Engineer: A lone tryptophan stands out among the tyrosines and acidic residues of this site, on a DUF4265 domain-containing protein from Xanthomonas. The binder is a 94-residue minibinder.

Target: MTVKYAVVKVSFVCENGQIERMSGISLGEMSYKLDNSPFYFYGISFGDTFKVCENGGDLVFDGVIARSGHSTYRVRIPAGKGYDFFLEHWGSLQDLGCTYEGSDVGPQRLYAIDVPPNADIYRVYELLEQGEKSDVWVFEEGHYFSSD

Starting binder: RRERDERRRLRQVRRRIEELQRMMEWFYAAVRGDGGPQVVYPRLSDDDDDDEERRRDRAREIEFPPMDPAEEAEMERKMQRRLEELRREYRRLR

The two are predicted to dock like this:
């Protein structure tokens, strides 16, 4: 079934007060499925289900309900490099099933990497480490899914 | 305890320090009025550049909330305390 649905914007308040407003797809009863790979917010990944509360007409993230099995990493590429440089080095992560959302505008040089539940996440981590050792990027973990 | 787990923790703390320092720079720019909400229309791995609806759906806004001077001072103190916590953790792990 193909269903066209509108996304709504949800405020995710980072531990340090910064707000990342991201997209949620309504599942009813103030429950949403995350439709972004976060750039800054920690602890949630694309496809995870979460609840919200209202604050002055804004919807605000209020906790994870269910995990999709996705994980999130982020890379920053070196100063002076752009999107073409990222694409040169991205292919091996793509081969493992990862996707990205990226910003190469200004000083951000930031790519959020989504790792789907059936990807070899240990190999993904190895490739991220190799890129860091080779000065291709630095990376961090936004959220690691564990089936424990 | 494995050496890999220790390296992973150390990397994570170092990156959190770096990210918090970036957030502090962003905070000071916002307080000065030099910065504002940033709307990011991301590049997407599974779409081309002409899919405006998809990019608009994935656009996100990144900001510090509006604050009066007392709220600004409190937020700065919170960030400074957090940075101190992370630096202590980094020294402990090193």
């Amino acid at each position: 079934m193909t269903v066209k649905y509108a996304v709504v914007k949800v405020s995710f308040v980072c531990e340090n007060g910064q707000i990342e407003r991201m997209s949620g797809i309504s599942l009813g009863e103030m429950s949403y499925k995350l439709d972004n790979s976060p750039f800054y917010f920690y602890g949630i990944s694309f496809g995870d289900t979460f609840k919200v509360c209202e604050n002055g007409g804004d919807l605000v993230f209020d906790g994870v309900i269910a995990r999709s099995g996705h994980s999130t990493y982020r890379v920053r590429i070196p100063a002076g490099k752009g999107y073409d440089f990222f694409l040169e080095h991205w292919g091996s992560l793509q081969d493992l099933g990862c996707t990205y959302e990226g910003s190469d505008v200004g000083p951000q040089r930031l790519y959020a990497i989504d790792v789907p539940p059936n990807a070899d996440i240990y190999r993904v981590y190895e490739l991220l480490e190799q890129g860091e050792k080779s000065d291709v990027w630095v990376f961090e973990e936004g959220h690691y899914f564990s089936s424990d | 305890r494995r050496e890999r787990d220790e390296r992973r923790r150390l990397r994570q703390v170092r990156r959190r320090i770096e990210e918090l320092q970036r957030m502090m720079e962003w905070f000071y720019a916002a307080v000065r009025g030099d910065g504002g909400p940033q709307v990011v229309y991301p590049r997407l791995s599974d779409d081309d550049d002409d899919d405006e609806e998809r990019r608009r759906d994935r656009a996100r806004e990144i900001e510090f909330p509006p604050m009066d001077p007392a709220e600004e001072a409190e937020m700065e103190r919170k960030m400074q305390r957090r940075l101190e916590e992370l630096r202590r953790e980094y020294r402990r792990l090193r």

Analyst: Every structure and verdict here comes from computation, with no affinity measured. Each candidate is compared with the reference, the best design so far.

Engineer: In the binder, loop residues Leu44 and Phe64 touch target Glu101 and Gly17/Gln18, respectively. Is L44I+F64W a favourable change for binding?

Analyst: It is predicted to be neutral, so the reference stays. Trp64 also reaches target Asn16, while Ile44 only grazes Tyr100 and Glu101. A gain and a loss may cancel.

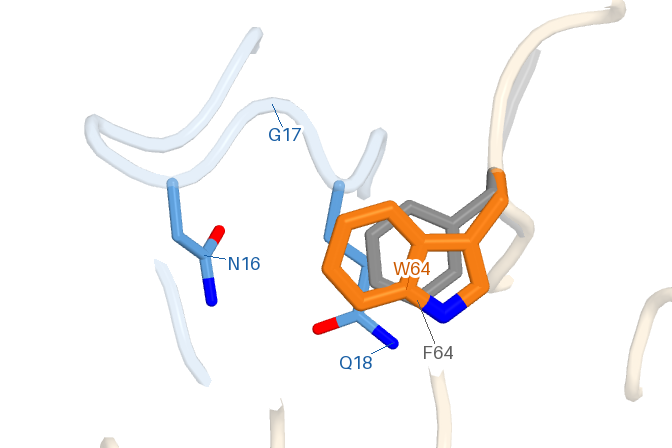
F64W beside target Asn16, Gly17 and Gln18, with the old side chain gray, the new one orange and target residues blue. Each close-up shows one of several predicted models, with close polar atoms joined by dashes; the text goes by what most predictions agree on, which may be fewer bonds.

Engineer: Binder Glu19, in helix 1, pairs with target Arg76 but lies near Glu140. Ile62, in strand 2, rests on target Gln18 and Tyr40. State whether E19R+I62V is favourable or unfavourable.

Analyst: Neither, by prediction. Arg19 pairs with Glu140 but approaches target Arg74, apparently exchanging one charge conflict for another. Val62 keeps the same neighbours.

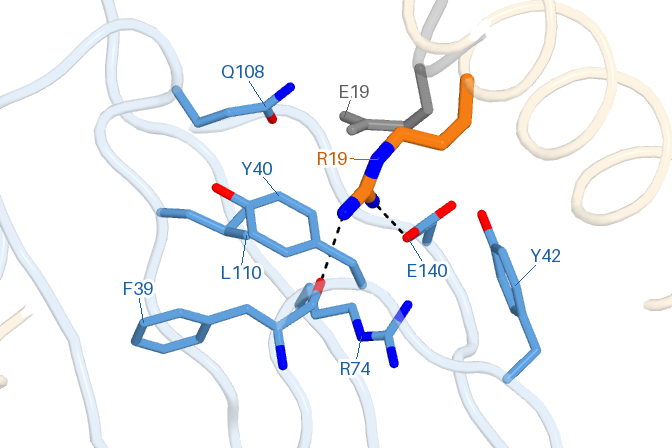
E19R with target Phe39, Tyr40, Arg74 and Glu140.

Engineer: Binder Arg4, early in helix 1, has no lasting contact with the target. Is R4F likely to strengthen binding?

Analyst: Yes, the prediction improves, and this becomes the reference. Phe4 settles against target Tyr122, Tyr125 and Tyr144. A flat hydrophobic ring probably suits that aromatic patch better than a flexible, charged chain.

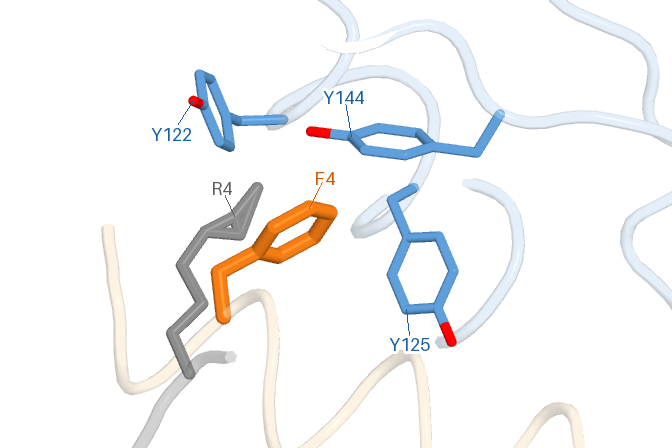
R4F with target Tyr122, Tyr125 and Tyr144, the old binder laid onto the new pose.

Engineer: Binder Phe4 now occupies that patch, and loop residue Pro42 touches target Glu101. Could you say whether F4W+P42M is favourable?

Analyst: The predicted effect is neutral. Trp4 meets the same tyrosines, so the larger ring seems to add little. Met42 merely brushes target Gly102 and Asp104.

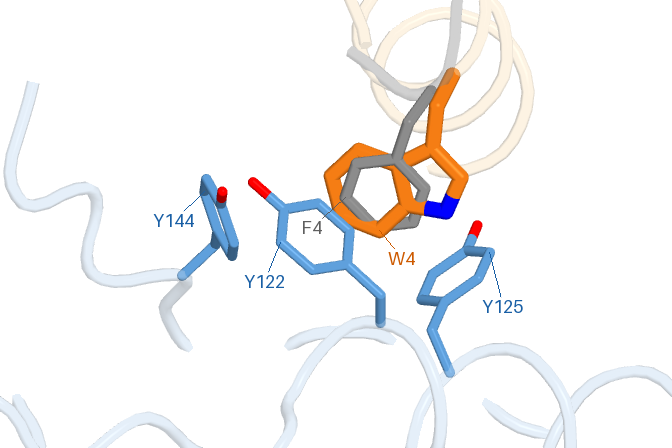
F4W with target Tyr122, Tyr125 and Tyr144.

Engineer: Binder Asp57, in helix 2, hydrogen-bonds through its backbone to target Lys9 and Ser23. Is D57R favourable or unfavourable?

Analyst: Neither; it looks neutral in the model. Arg57 keeps those bonds, touches target Val7 and forms a salt bridge with Asp35. Exposed salt bridges often gain little, since water already satisfies both charges.

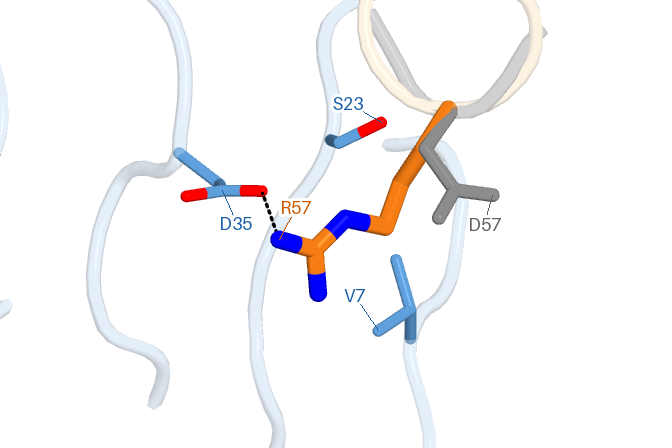
D57R with target Val7, Ser23 and Asp35.

Engineer: Binder loop residue Arg43 touches target Tyr83, pairs with Asp104 and bonds backbone to backbone with Gly102. Ile62 still rests on Gln18 and Tyr40. Is R43K+I62R likely to strengthen binding?

Analyst: No, it is predicted to weaken it, so we discard it. Lys43 holds no stable contact, and the binder shifts, although Arg62 hydrogen-bonds to Gln18. Losing the loop's attachment may be responsible, but either replacement could contribute.

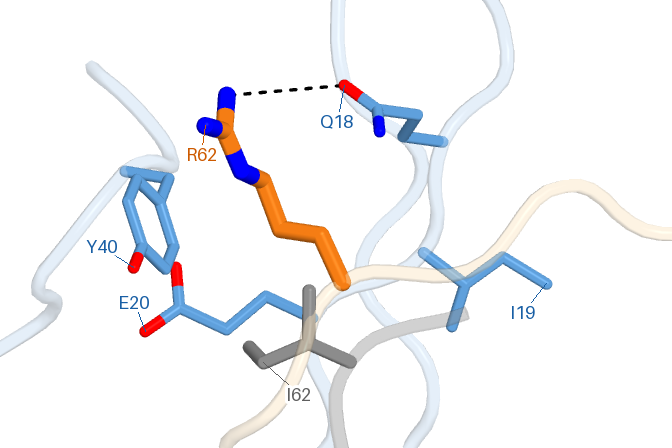
I62R with target Gln18, Ile19, Glu20 and Tyr40.

Engineer: Binder Arg16, in helix 1, pairs with target Glu15 and touches Tyr42. Asp57 has its backbone bonds to Lys9 and Ser23. Is R16K+D57H a favourable change?

Analyst: No, it is computed to be unfavourable and is dropped. Lys16 keeps Tyr42 but loses the salt bridge. His57 retains the backbone bonds and adds a hydrogen bond to target Asp35. That makes the lost bridge a plausible cause, though it isn't isolated.

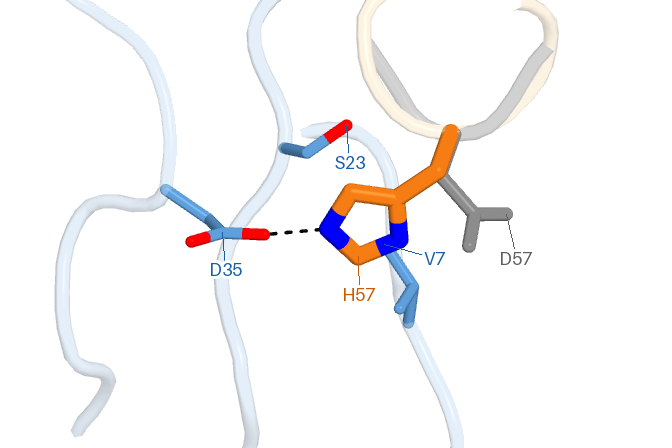
D57H with target Val7, Ser23 and Asp35.

Engineer: Binder Trp26, in helix 1, lies against target Tyr40, while Arg43 holds Tyr83, Gly102 and Asp104. State whether W26E+R43I helps or harms binding.

Analyst: Neither, as modelled. Glu26 hardly reaches the target. Ile43 gives up the salt bridge but keeps the Gly102 backbone bond and packs against Tyr83, Asp104 and Gln108, which suggests that charge is dispensable there.

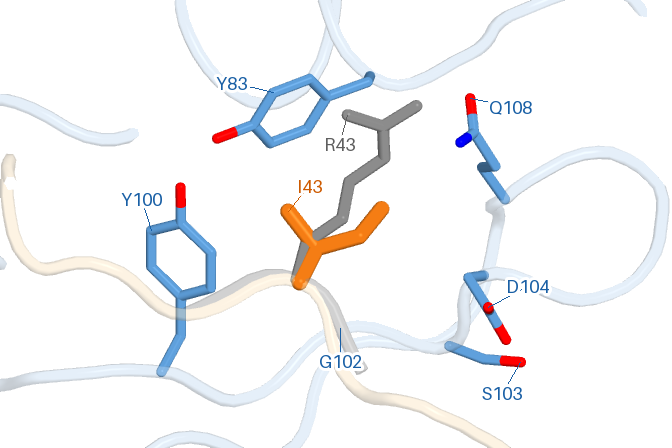
R43I with target Tyr83, Gly102, Asp104 and Gln108.

Engineer: The reference still has Arg43 in that loop, and Ile62 against target Gln18 and Tyr40. Is R43Y+I62F likely to strengthen binding?

Analyst: Yes, it is predicted to, and both replacements join Phe4 in the new reference. Tyr43 keeps the Gly102 bond, packs against target Tyr83 and Ser103, and hydrogen-bonds to Asp104. Phe62 spreads across target Glu20, Phe39, Tyr40 and Gln108. Broader aromatic packing may explain the gain, though the credit can't be divided.

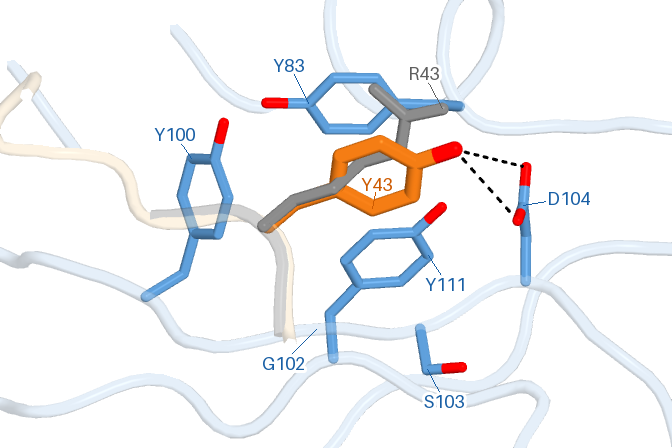
R43Y with target Tyr83, Gly102, Ser103 and Asp104.

Engineer: Binder Met23, in helix 1, packs against target Asn16 and bonds to it through the backbone. Gln38, in strand 1, hydrogen-bonds to target Gln108. Could you say whether M23D+Q38L is favourable?

Analyst: It is strongly unfavourable in the prediction, so the reference stands. Asp23 still bonds to Asn16, while Leu38 only packs on Gln108. Further off, binder Arg11 and Arg15 lose salt bridges to target Glu129 and Glu132, respectively. Helix 1 may sit less well, but neither replacement can be singled out.

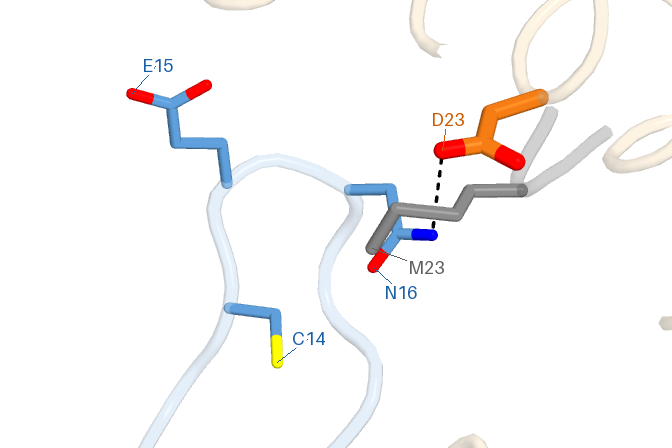
M23D with target Cys14, Glu15 and Asn16.

Engineer: Binder Arg7, in helix 1, pairs with target Glu129. Loop residue Ser45 touches target Trp90 and Thr99 and bonds to the Tyr100 backbone. Is R7N+S45T favourable or unfavourable?

Analyst: Neither; the computed result barely moves. Asn7 hydrogen-bonds to Glu129, and Thr45 reproduces serine's contacts. Both seem adequate polar substitutes.

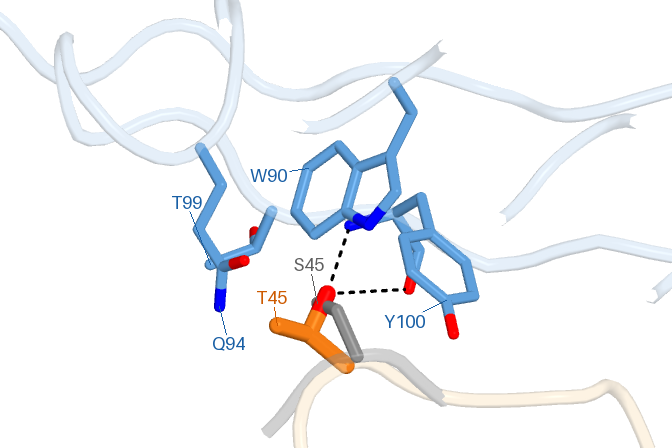
S45T with target Trp90, Thr99 and Tyr100.

Engineer: Binder Gln12, in helix 1, touches target Glu140 and bonds to the Glu141 backbone. Met23 remains against Asn16. Is Q12N+M23I likely to strengthen binding?

Analyst: No, predicted binding is much weaker, and we discard it. Asn12 bonds to Glu141 but leaves Glu140. Ile23 touches target Asn16 and Gln18 without the backbone bond. The same Arg11 and Arg15 bridges disappear again. Both large setbacks replace Met23, which casts suspicion on that position, but each includes another replacement.

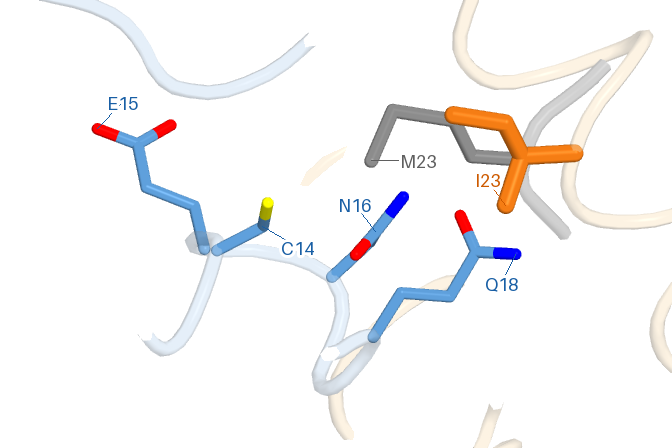
M23I with target Cys14, Glu15, Asn16 and Gln18.

Engineer: Binder Glu19 still pairs with target Arg76 beside the like-charged Glu140. Is E19Q a favourable change?

Analyst: It is predicted to be neutral. Gln19 hydrogen-bonds to Arg76, so relief from repulsion may offset the lost salt bridge.

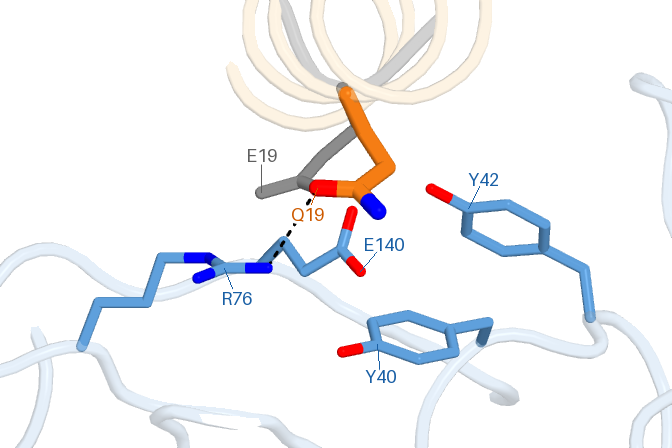
E19Q with target Tyr40, Tyr42, Arg76 and Glu140.

Engineer: Binder Tyr43 packs against target Tyr83 and Ser103 and bonds to Gly102 and Asp104. State whether Y43L is favourable or unfavourable.

Analyst: Neither, by prediction, so Tyr43 stays. Leu43 keeps the Gly102 backbone bond and the packing on Tyr83 and Asp104. The ring and hydroxyl appear optional, hinting that Phe62 matters in the paired improvement.

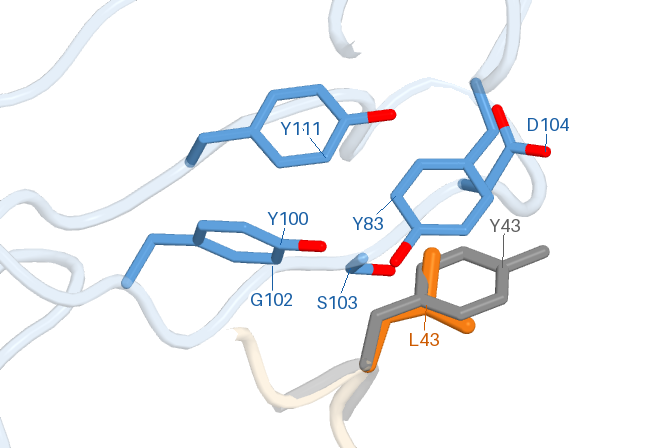
Y43L with target Tyr83, Gly102, Ser103 and Asp104.

Engineer: Binder Glu63, in strand 2, bonds backbone to backbone with target Ile19 and pairs with Arg21. Is E63D likely to strengthen binding?

Analyst: No, it is expected to be neutral. The shorter Asp63 loses the salt bridge but keeps the backbone bond, probably the more important link.

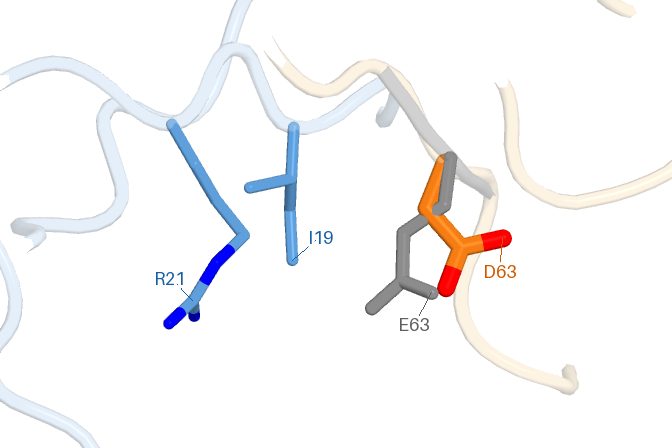
E63D with target Ile19 and Arg21.

Engineer: Against the same target Ile19 and Arg21, could you say whether E63T is favourable?

Analyst: It is also neutral in the model. Uncharged Thr63 keeps just the Ile19 backbone bond, supporting the idea that strand pairing does the work.

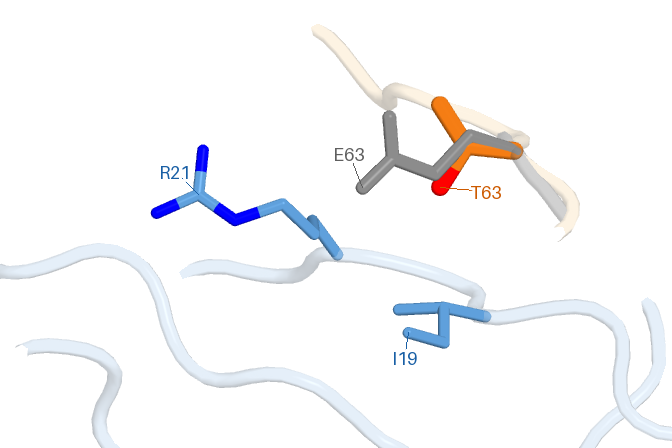
E63T with target Ile19 and Arg21.

Engineer: Binder Asp57 touches target Val7, with backbone bonds to Lys9 and Ser23. Is D57N favourable or unfavourable?

Analyst: Neither; predicted binding is about the same. Asn57 preserves all those contacts. Every side chain tried here keeps the backbone bonds, which probably matter more than its charge.

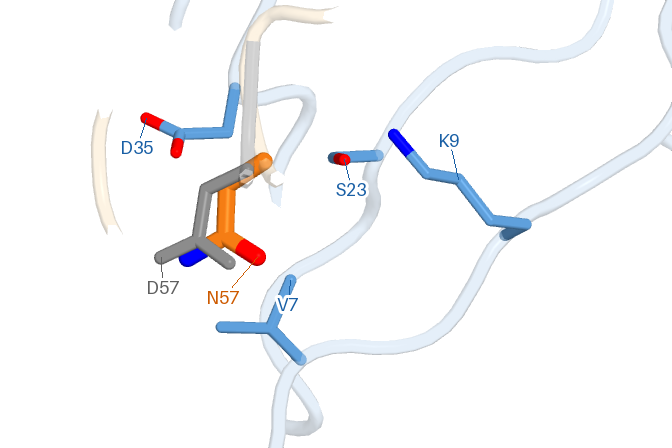
D57N with target Val7, Lys9, Ser23 and Asp35.

Engineer: Which design comes out best overall?

Analyst: The one carrying R4F+R43Y+I62F. It is predicted to bind far better than the starting design, with a confidently modelled interface.

Final binder: RREFDERRRLRQVRRRIEELQRMMEWFYAAVRGDGGPQVVYPYLSDDDDDDEERRRDRAREFEFPPMDPAEEAEMERKMQRRLEELRREYRRLR

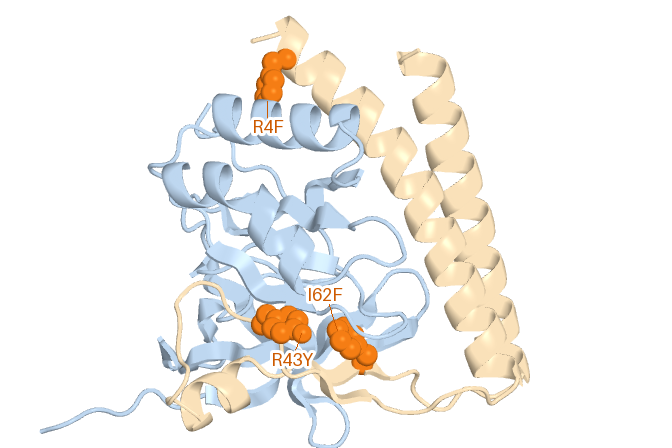
The whole final complex, with the target pale blue, the binder pale orange and the side chains that differ from the start as orange spheres.

Engineer: What does this target want from a binder?

Analyst: The predictions favour an aromatic ring at binder position 4, against target Tyr122, Tyr125 and Tyr144, which is the only gain traced to a single replacement. They also favour Phe62 over target Phe39 and Tyr40, together with tyrosine or leucine at 43, packing on Tyr83 while the backbone bonds to Gly102.

Along helix 1, the best model uses Arg11, Arg15 and Arg16 to meet target Glu129, Glu132 and Glu15, with Met23 against Asn16. A small hydroxyl-bearing residue fits position 45 beside target Trp90. Positions 57 and 63 seem to work through their backbones, and changing charge there or at 19 brings no predicted gain.

Above all, avoid M23D+Q38L and Q12N+M23I, which argue for keeping Met23 along with Gln12 and Gln38. The predictions also disfavour R43K+I62R and R16K+D57H, where lysine fails to preserve the arginine's salt bridge.